How does an antibody recognise a surface that is partly acidic and partly nonpolar? Carboxylates give up their water at a cost and need polar partners in return, while exposed rings and aliphatic side chains suit close, complementary packing. The site on our target, an ArsR family transcriptional regulator, presents both, and the binder is an antibody Fv.

Target sequence: MVRDSSREEDPPSVGDVLDALADDDARRIVTALSEPKTASDISEECDIPLSTTYRKLELLTDASLLSESTDIRRDGQHTTRYSVSFETVTVSIDEEDDREFEVDFTRPERTRDERLADLWSELREET

Starting design: VH: EVQLQQSGAELVRPGASVKLSCTASGFTSSNLNIHWVKQRPEQGLEWIGRIDTGKDDIRYAPKFQDKATITADTSSNTAYLQLSSLTSEDTAVYYCTRPRRRSSYYLLYWGQGTTLTVSS VL: DIQMTQTTSSLSASLGDRVTISCRASQDVEALLNWYQQKPDGTVKLLIYYVDFLSSGVPSRFSGSGSGTDYSLTISNLEQEDIATYFCQQGRKFPYTFGGGTKVEIK

Predicted starting complex, target first:
């Protein structure tokens, strides 16, 4: 457990998750996130306009498919790094209850070393 | 329904202090991420500062560092703006506002505004 | 601090006109540029975020464009309800800063 950078939100609907994964640009962004990256990095690497990149990142985060880590410098400049927050997404029908669609996530466990590396990367802003 | 409800109009004398409130409802998180914005009559908008209770972080615009104190009470979902040593320059409408998420760099929800009049 | 400039403080246009409002930032705001509408009664609403995305419920006659330091808001078919003051705002760094506003009137 840890909600990294945001207020607790309602869990995403099945529709939100499926809509996000159906989006070609959103899938390209997820694929590019082999490690935490900024919107600027993602925009350049995926060749997606920066404003569109921010919107796709918001859709993915709202669907609980990405997590965020935001650093705010002394001069007030903010930088958010995004990372994939799931290992698998499973869509199923609940056979025992209302036969509604359900979405389940398995989440990658970030090791202590991976969390520390991300923090060091964010803190390596030039001194 | 997501709402930011602000306290009522204030009429105060120069030199006094005032504390304005902003109560959030319709959000699922108990953390507050509330920004304050000032608008003098017939003027533009000025960002005063922001409190983020989830990060235990408060930021002020330099102009307001010695004028404003932003606090919050998460148990009542209420943020406060205290203004001290009031002068006629503090006569304005004060808005509370918040982004959709901490990582959103736009202000989506706006309170109705509180009119503060500083008059001798 | 990042200065936001709207050189046109007021403009008059006829119903149905195409209206464009300009905004310039003193430095690159990296697409973190938003537009707000303030009605005469003081109500403030987000219109457009991140340059060109419409906030929920905003009519499609509104659009945004720009990059780097130069941005604009366009109303393609001016309607009576669009009488308001329009502010740009940068979200790149604190303190957030707004343009001086452009008041749109019908004439």
């Amino acid at each position: 457990m840890v909600r990294d950078s945001s207020r607790e939100e309602d869990p995403p609907s099945v529709g939100d998750v499926l809509d996000a994964l159906a989006d070609d640009d959103a899938r390209r962004i997820v694929t590019a996130l082999s490690e935490p990256k900024t919107a600027s990095d993602i925009s350049e690497e995926c060749d997606i306009p920066l404003s569109t990149t921010y919107r796709k990142l918001e859709l993915l985060t709202d669907a609980s498919l990405l997590s965020e880590s935001t650093d705010i410098r002394r001069d007030g400049q903010h930088t958010t790094r995004y990372s994939v927050s799931f290992e698998t997404v499973t869509v199923s029908i609940d056979e025992e209850d209302d036969r509604e669609f359900e979405v389940d996530f398995t989440r990658p466990e970030r090791t202590r070393d991976e969390r520390l590396a991300d923090l060091w990367s964010e803190l390596r802003e030039e001194t | 329904e997501v709402q930011l409800q602000q306290s009522g109009a204030e009429l105060v004398r120069p030199g006094a202090s005032v504390k304005l409130s902003c109560t959030a409802s319709g959000f699922t998180s108990s953390n507050l991420n509330i920004h304050w914005v000032k608008q003098r009559p017939e003027q533009g908008l000025e960002w005063i500062g922001r409190i983020d209770t989830g990060k235990d972080d408060i930021r002020y615009a330099p102009k307001f560092q010695d004028k404003a104190t932003i606090t919050a009470d998460t148990s009542s979902n209420t943020a406060y703006l205290q203004l001290s040593s009031l002068t006629s320059e503090d006569t304005a409408v004060y808005y509370c506002t918040r982004p959709r998420r901490r990582s959103s760099y736009y202000l989506l929800y706006w309170g109705q505004g509180t009119t503060l009049t500083v008059s001798s | 601090d990042i200065q936001m400039t709207q050189t046109t403080s007021s403009l008059s246009a006829s119903l149905g006109d195409r209206v464009t409002i300009s905004c310039r930032a003193s430095q690159d705001v990296e697409a973190l540029l938003n537009w707000y509408q303030q009605k005469p009664d003081g109500t403030v609403k987000l219109l457009i975020y991140y340059v060109d995305f419409l906030s929920s419920g905003v009519p499609s006659r509104f659009s945004g464009s720009g990059s780097g330091t130069d941005y604009s808001l366009t109303i393609s078919n001016l309607e009576q309800e669009d009488i308001a003051t329009y502010f740009c705002q940068q979200g790149r760094k604190f303190p957030y800063t707004f343009g001086g506003g452009t008041k749109v009137e019908i004439k």

All structures and all gains or losses in binding here are computed, with no measurement to confirm them. Binder residues carry H: for the heavy chain or L: for the light chain, and target residues have no prefix. Numbering is sequential along each chain.

At the start, CDR-H3 faces the target's acidic Glu9, Glu58, Asp62 and Glu68. CDR-L1 and CDR-L2 cover the helical stretch from Leu50 to Arg55, and CDR-L3 lies near His78. Each round mutates the running best and is compared with it.

## Round 1: CDR-H2 and CDR-H3

H:G54S/H:R101S/H:Y105R is predicted to strengthen binding and becomes the running best. H:Arg101 forms salt bridges with Glu9, Asp62 and Glu68, whereas the smaller serine simply hydrogen-bonds to Asp62. H:Arg105 keeps the tyrosine's hydrogen bond to Thr80 but not its packing against His78. H:Ser54 adds a backbone hydrogen bond to Ser6.

The pose also shifts: L:Glu30 engages Leu50 and Tyr54, and L:Tyr49 bonds to Arg55, while H:Arg59 loses its bond to Arg73 and H:Ser103 leaves Glu68. Better seating of the light chain may outweigh the lost salt bridges, though no single mutation can take the credit.

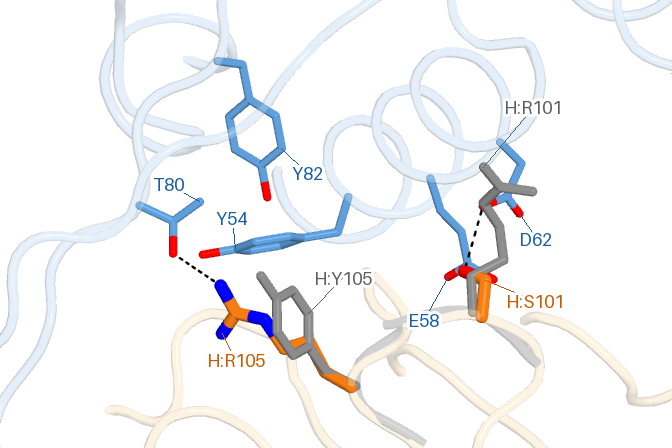
H:R101S and H:Y105R near Glu58, Asp62 and Thr80, with the old binder laid onto the new pose, old side chains gray, new ones orange and target residues blue. Dashes in these pictures mark polar contacts in a single prediction; the description keeps to bonds found in a majority of the models.

## Round 2: CDR-L1

L:L32S ranks worse. Leucine rests against the ring of Tyr54, which the short, polar serine hardly reaches. The pose shifts, bringing H:Arg105 to Tyr54 and taking L:Glu30 off Leu50. We can infer that the leucine's nonpolar cover of the ring is worth keeping.

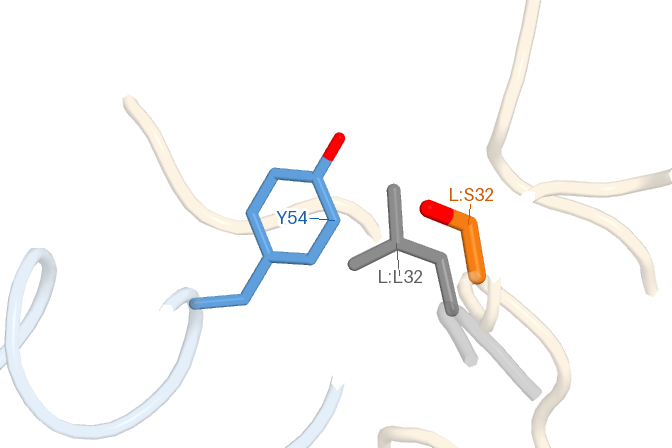
L:L32S beside Tyr54.

## Round 3: CDR-L3

L:R92L comes out ahead in the prediction and is carried forward. In the current pose the arginine has no stable partner, and leucine only grazes Tyr54. Elsewhere, H:Arg105 gains a hydrogen bond to Tyr82. Removing an unpaired charge from the edge of the interface may help, but the leucine's own contacts explain little.

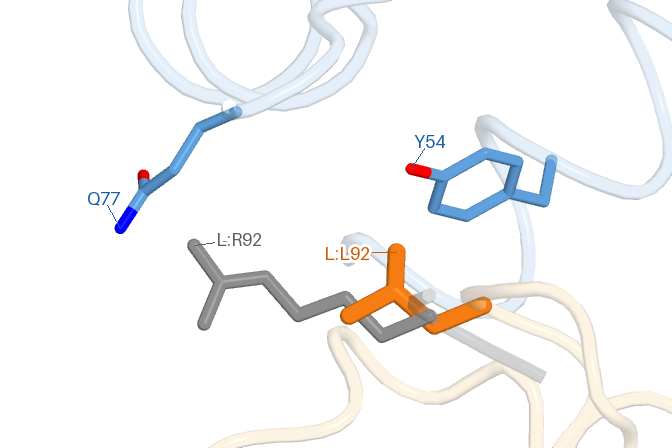
L:R92L with Tyr54 and Gln77.

## Round 4: CDR-H2, CDR-H3 and CDR-L2

H:D56G/H:S101P/L:Y50G is predicted to bind far more weakly. The complex cannot be placed reliably, so we can only consider what is removed. H:Asp56 has no consistent contact, but H:Ser101 bonds to Asp62, and L:Tyr50 lies against Tyr54 and Arg55 while bonding to Glu58. Proline lacks serine's hydroxyl and restricts the backbone, and glycine has no side chain to replace the ring. Either loss could be costly.

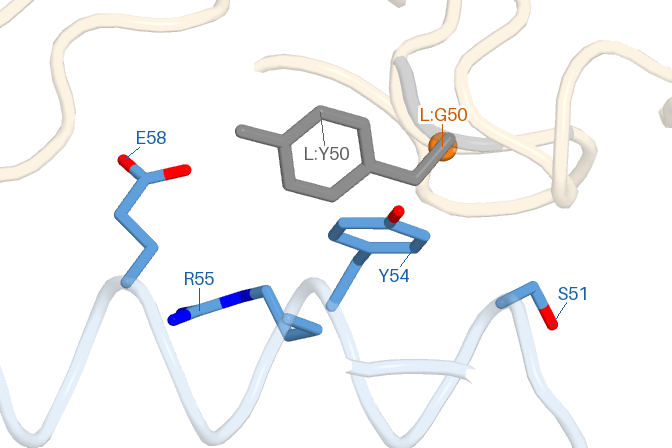
L:Y50G near Tyr54, Arg55 and Glu58, with the variant laid onto the earlier design's pose.

## Round 5: CDR-L1

L:E30D/L:L32Y ranks far worse. The modelled binding mode is too uncertain to supply new contacts. In the running best, L:Glu30 lies along Leu50 and Tyr54 and hydrogen-bonds to the latter, which L:Leu32 also touches. Aspartate may be too short for that role, or tyrosine too bulky for the leucine's place.

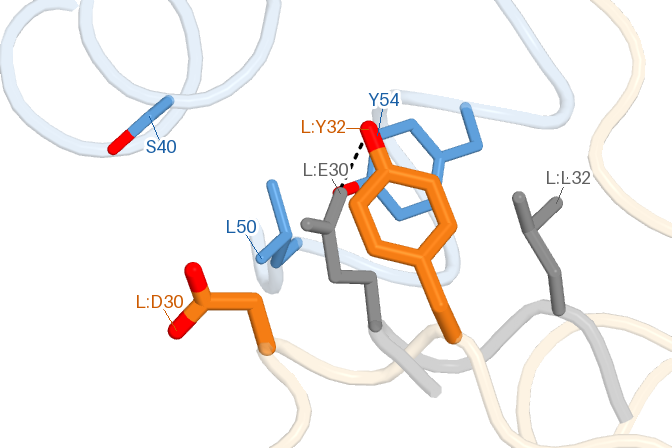
L:E30D and L:L32Y with Ser40, Leu50 and Tyr54.

## Round 6: CDR-H1, CDR-H2 and CDR-L1

The prediction puts H:T28K/H:D56E/L:E30V far behind. Position H:28 trades a marginal contact with Asp10 for marginal ones with Ser13 and Asp16, and H:56 remains unpaired. L:Val30 preserves the packing against Leu50 and Tyr54 but cannot hydrogen-bond. L:Asp52 gains a bond to Ser51, while H:Arg105 loses Tyr82. The missing bonds to the target's tyrosines are plausible causes, though the mutations are not separated.

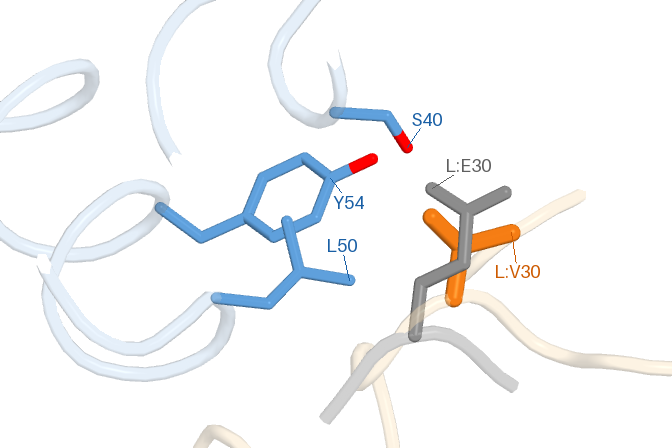
L:E30V with Ser40, Leu50 and Tyr54.

## Round 7: CDR-H3

H:S101N/H:R105F is predicted to weaken binding greatly. Asparagine still bonds to Asp62, while phenylalanine exchanges the Tyr82 hydrogen bond for packing against Tyr54 and His78. The pose shifts, drawing L:Leu92 to Gln77 and His78 and H:Arg59 to Ile72. Meanwhile H:Ser103 leaves Thr61 and Asp62, and L:Glu30 loses its bond to Tyr54. The new contacts apparently do not repay those lost along the helix.

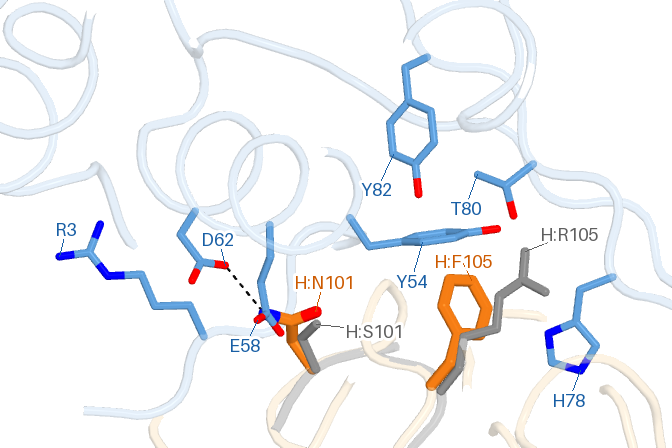
H:R105F and H:S101N near Tyr54, Asp62, His78 and Tyr82, with the old binder laid onto the new pose.

## Round 8: CDR-H3 and CDR-L1

H:R102L/L:L32I comes out behind in the prediction. H:Leu102 still touches Glu9 but gives up the arginine's salt bridge. L:Ile32 stays against Tyr54, although its branch sits closer to the backbone than leucine's. This round alone cannot tell lost charge from altered shape.

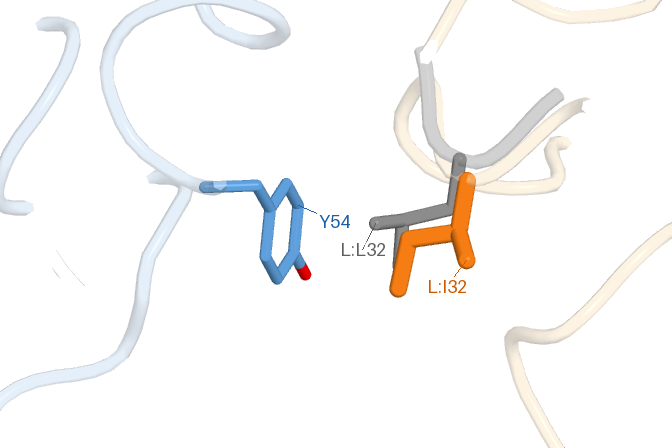
L:L32I beside Tyr54.

## Round 9: CDR-H1

H:N31R leaves predicted binding about the same and is not kept. Asparagine has no lasting contact, whereas arginine bonds to the backbone of Glu8 and lies against Glu9. L:Lys93 also gains a bond to Gln77. Contacts with the acidic loop may be too exposed to water to add much.

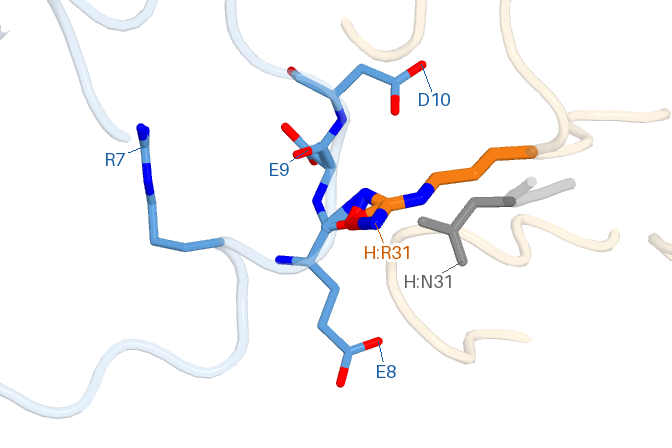
H:N31R beside the loop from Arg7 to Asp10.

## Round 10: CDR-H3

On its own, H:R102L ranks level with the running best, which stays in place. The salt bridge to Glu9 again becomes simple packing, so that charge pair appears dispensable. This points to L:L32I as the likely liability in round 8: even an isomer of leucine may fit Tyr54 less well.

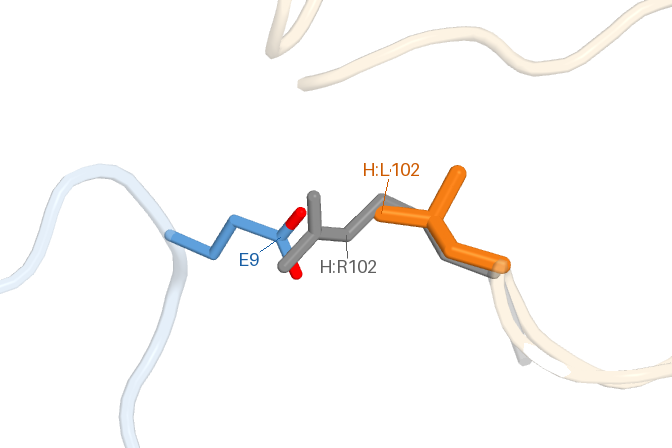
H:R102L beside Glu9.

## Round 11: CDR-H3 and CDR-L2

For H:S101A/L:Y50S, much weaker binding is predicted. Alanine touches Asp62 but cannot donate serine's hydrogen bond. L:Ser50 only brushes Ser51, abandoning the tyrosine's contacts with Tyr54, Arg55 and Glu58. A new bond from L:Lys93 to Gln77 does not compensate. Both positions also change in round 4, so at least one probably matters, but we cannot say which.

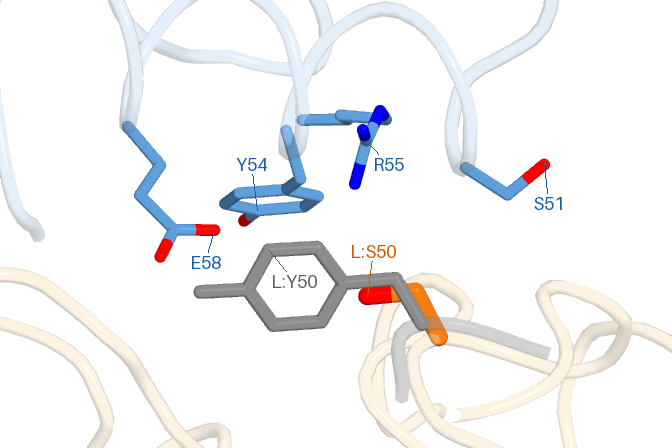
L:Y50S with Ser51, Tyr54, Arg55 and Glu58.

## Round 12: CDR-L2

L:V51T/L:D52P is predicted to bind more tightly and becomes the running best. Threonine touches Ser51 more lightly than valine does, and proline, like the aspartate, merely skims it. L:Ala31 also loses contact with Leu50. These contacts do not explain the gain. Proline might steady the loop, or removing a carboxylate might suit an acidic target.

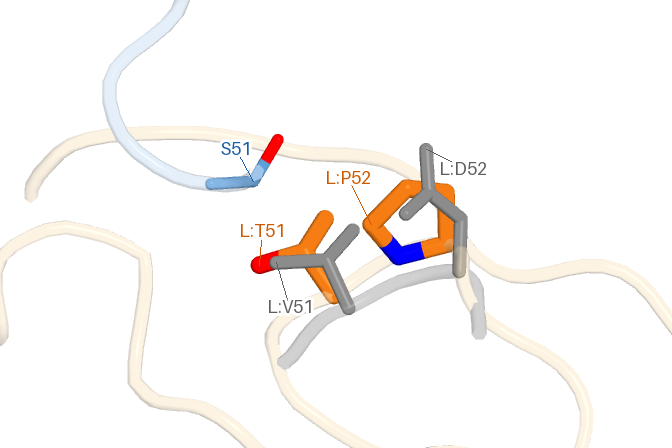
L:V51T and L:D52P beside Ser51.

## Round 13: CDR-H3

H:R100F/H:S104T/H:R105Y falls far behind in the prediction. H:Arg100 forms salt bridges with Glu58 and Asp62, which phenylalanine scarcely contacts. H:Thr104 touches Glu58 without the serine's hydrogen bond. H:Tyr105 keeps the bond to Tyr82 and adds packing against Tyr54, and in the shifted pose H:Ser29 gains a backbone bond to Asp10. Stripping polar partners from the helix's carboxylates is the likeliest cost.

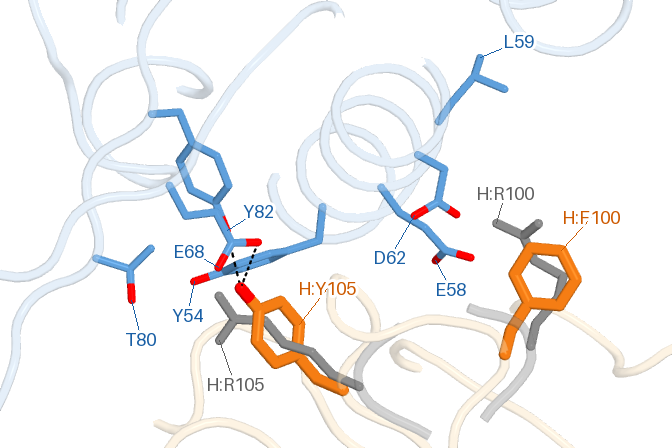
H:R105Y and H:R100F with Tyr54, Glu58, Asp62 and Tyr82.

## Round 14: CDR-H2 and CDR-H3

H:S54G/H:D56G/H:R105L makes little difference to predicted binding and is set aside. Position H:54 is only loosely engaged with either residue. H:Gly56 gives up the salt bridge that aspartate now makes with Arg7. H:Leu105 swaps the Tyr82 bond for packing against Tyr54, and L:Lys93 bonds to Gln77. Unless opposing effects cancel, neither the Arg7 bridge nor arginine at H:105 is essential.

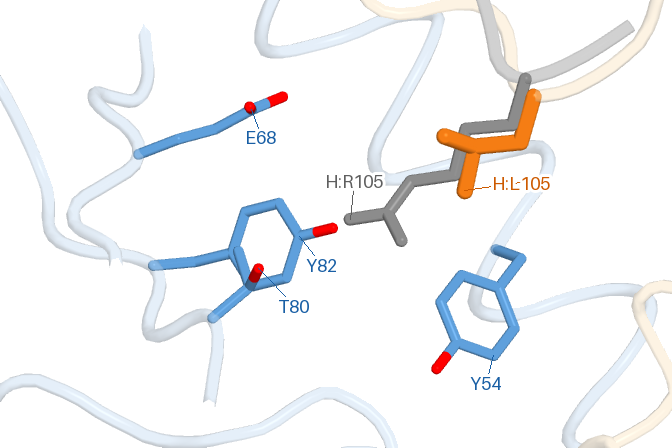
H:R105L with Tyr54, Glu68, Thr80 and Tyr82.

## Round 15: CDR-H3 and CDR-L1

H:R105W/L:L32F ranks far below the running best. No dependable pose emerges to show what replaces the arginine's bond to Tyr82 or the leucine's contact with Tyr54. Both positions lie within reach of Tyr54, so larger rings may crowd it, consistent with round 5.

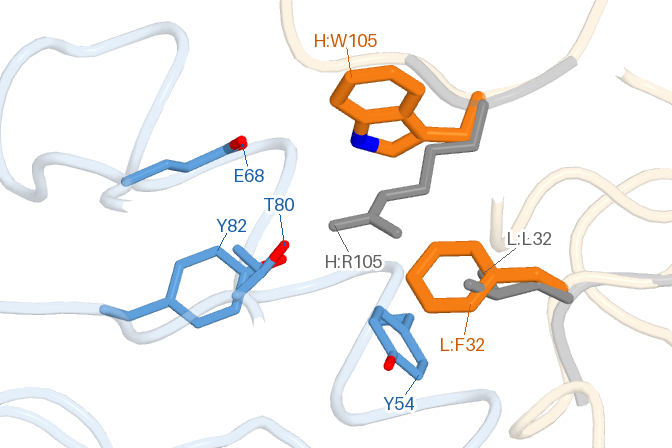
H:R105W and L:L32F near Tyr54 and Tyr82, with the variant laid onto the earlier design's pose.

## Round 16: CDR-H2 and CDR-L1

H:S54L/L:E30F is predicted to weaken binding sharply. H:Leu54 settles against Glu9, which serine hardly meets. L:Phe30 keeps Leu50 but loses both the packing and the hydrogen bond with Tyr54. H:Lys55 gains a salt bridge to Glu68 and H:Arg59 a bond to His78, while H:Ser103 loses Thr61 and Asp62, and H:Arg105 loses Tyr82. As in round 7, contacts gained elsewhere seem a poor exchange for those on the helix.

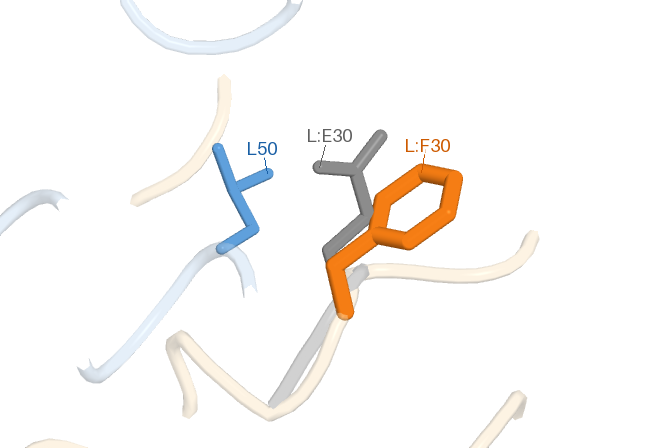
L:E30F beside Leu50, with the old binder laid onto the new pose.

## The final design

The overall best comes from round 12 and carries H:G54S/H:R101S/H:Y105R/L:V51T/L:D52P/L:R92L. It ranks far better than the start, with a confidently predicted interface.

Final design: VH: EVQLQQSGAELVRPGASVKLSCTASGFTSSNLNIHWVKQRPEQGLEWIGRIDTSKDDIRYAPKFQDKATITADTSSNTAYLQLSSLTSEDTAVYYCTRPRSRSSRYLLYWGQGTTLTVSS VL: DIQMTQTTSSLSASLGDRVTISCRASQDVEALLNWYQQKPDGTVKLLIYYTPFLSSGVPSRFSGSGSGTDYSLTISNLEQEDIATYFCQQGLKFPYTFGGGTKVEIK

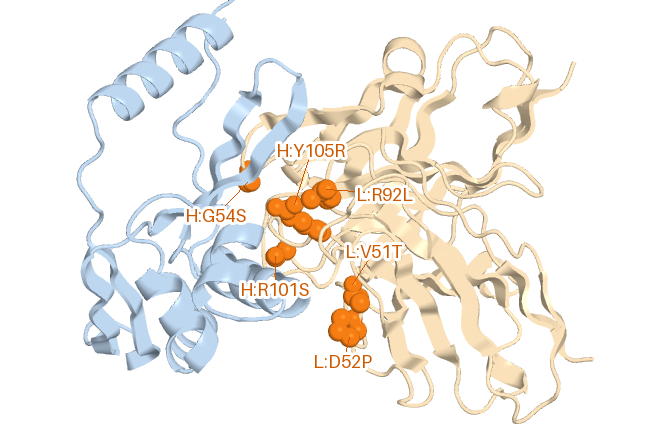
The whole final complex, with the target pale blue, the binder pale orange and side chains that differ from the start as orange spheres.

## What the target wants

The predictions favor a binder centred on the helical face from Leu50 to Asp62. At its nonpolar end, they favor leucine at L:32 against Tyr54, and glutamate at L:30, whose long side chain can both pack and hydrogen-bond. L:Tyr50 spans Tyr54, Arg55 and Glu58, supported by L:Tyr49 and L:Phe53 around Arg55. At the acidic end, Glu58 and Asp62 are met by H:Arg100 and the hydroxyls of H:Ser101, H:Ser103, H:Ser104 and H:Tyr106. Much of this evidence comes from combined mutations, so the pattern is firmer than any single assignment.

The periphery is more tolerant. Extra contacts or salt bridges with the loop from Arg7 to Asp10 appear to matter little, and H:105 accepts arginine or, in one combination, leucine. The predictions prefer leucine to an unpaired arginine at L:92, and favor L:Thr51 with L:Pro52. They argue against changing the side chains around Tyr54 at L:30, L:32 and L:50, returning to an aromatic residue at H:105, or leaving Glu58 and Asp62 short of polar partners.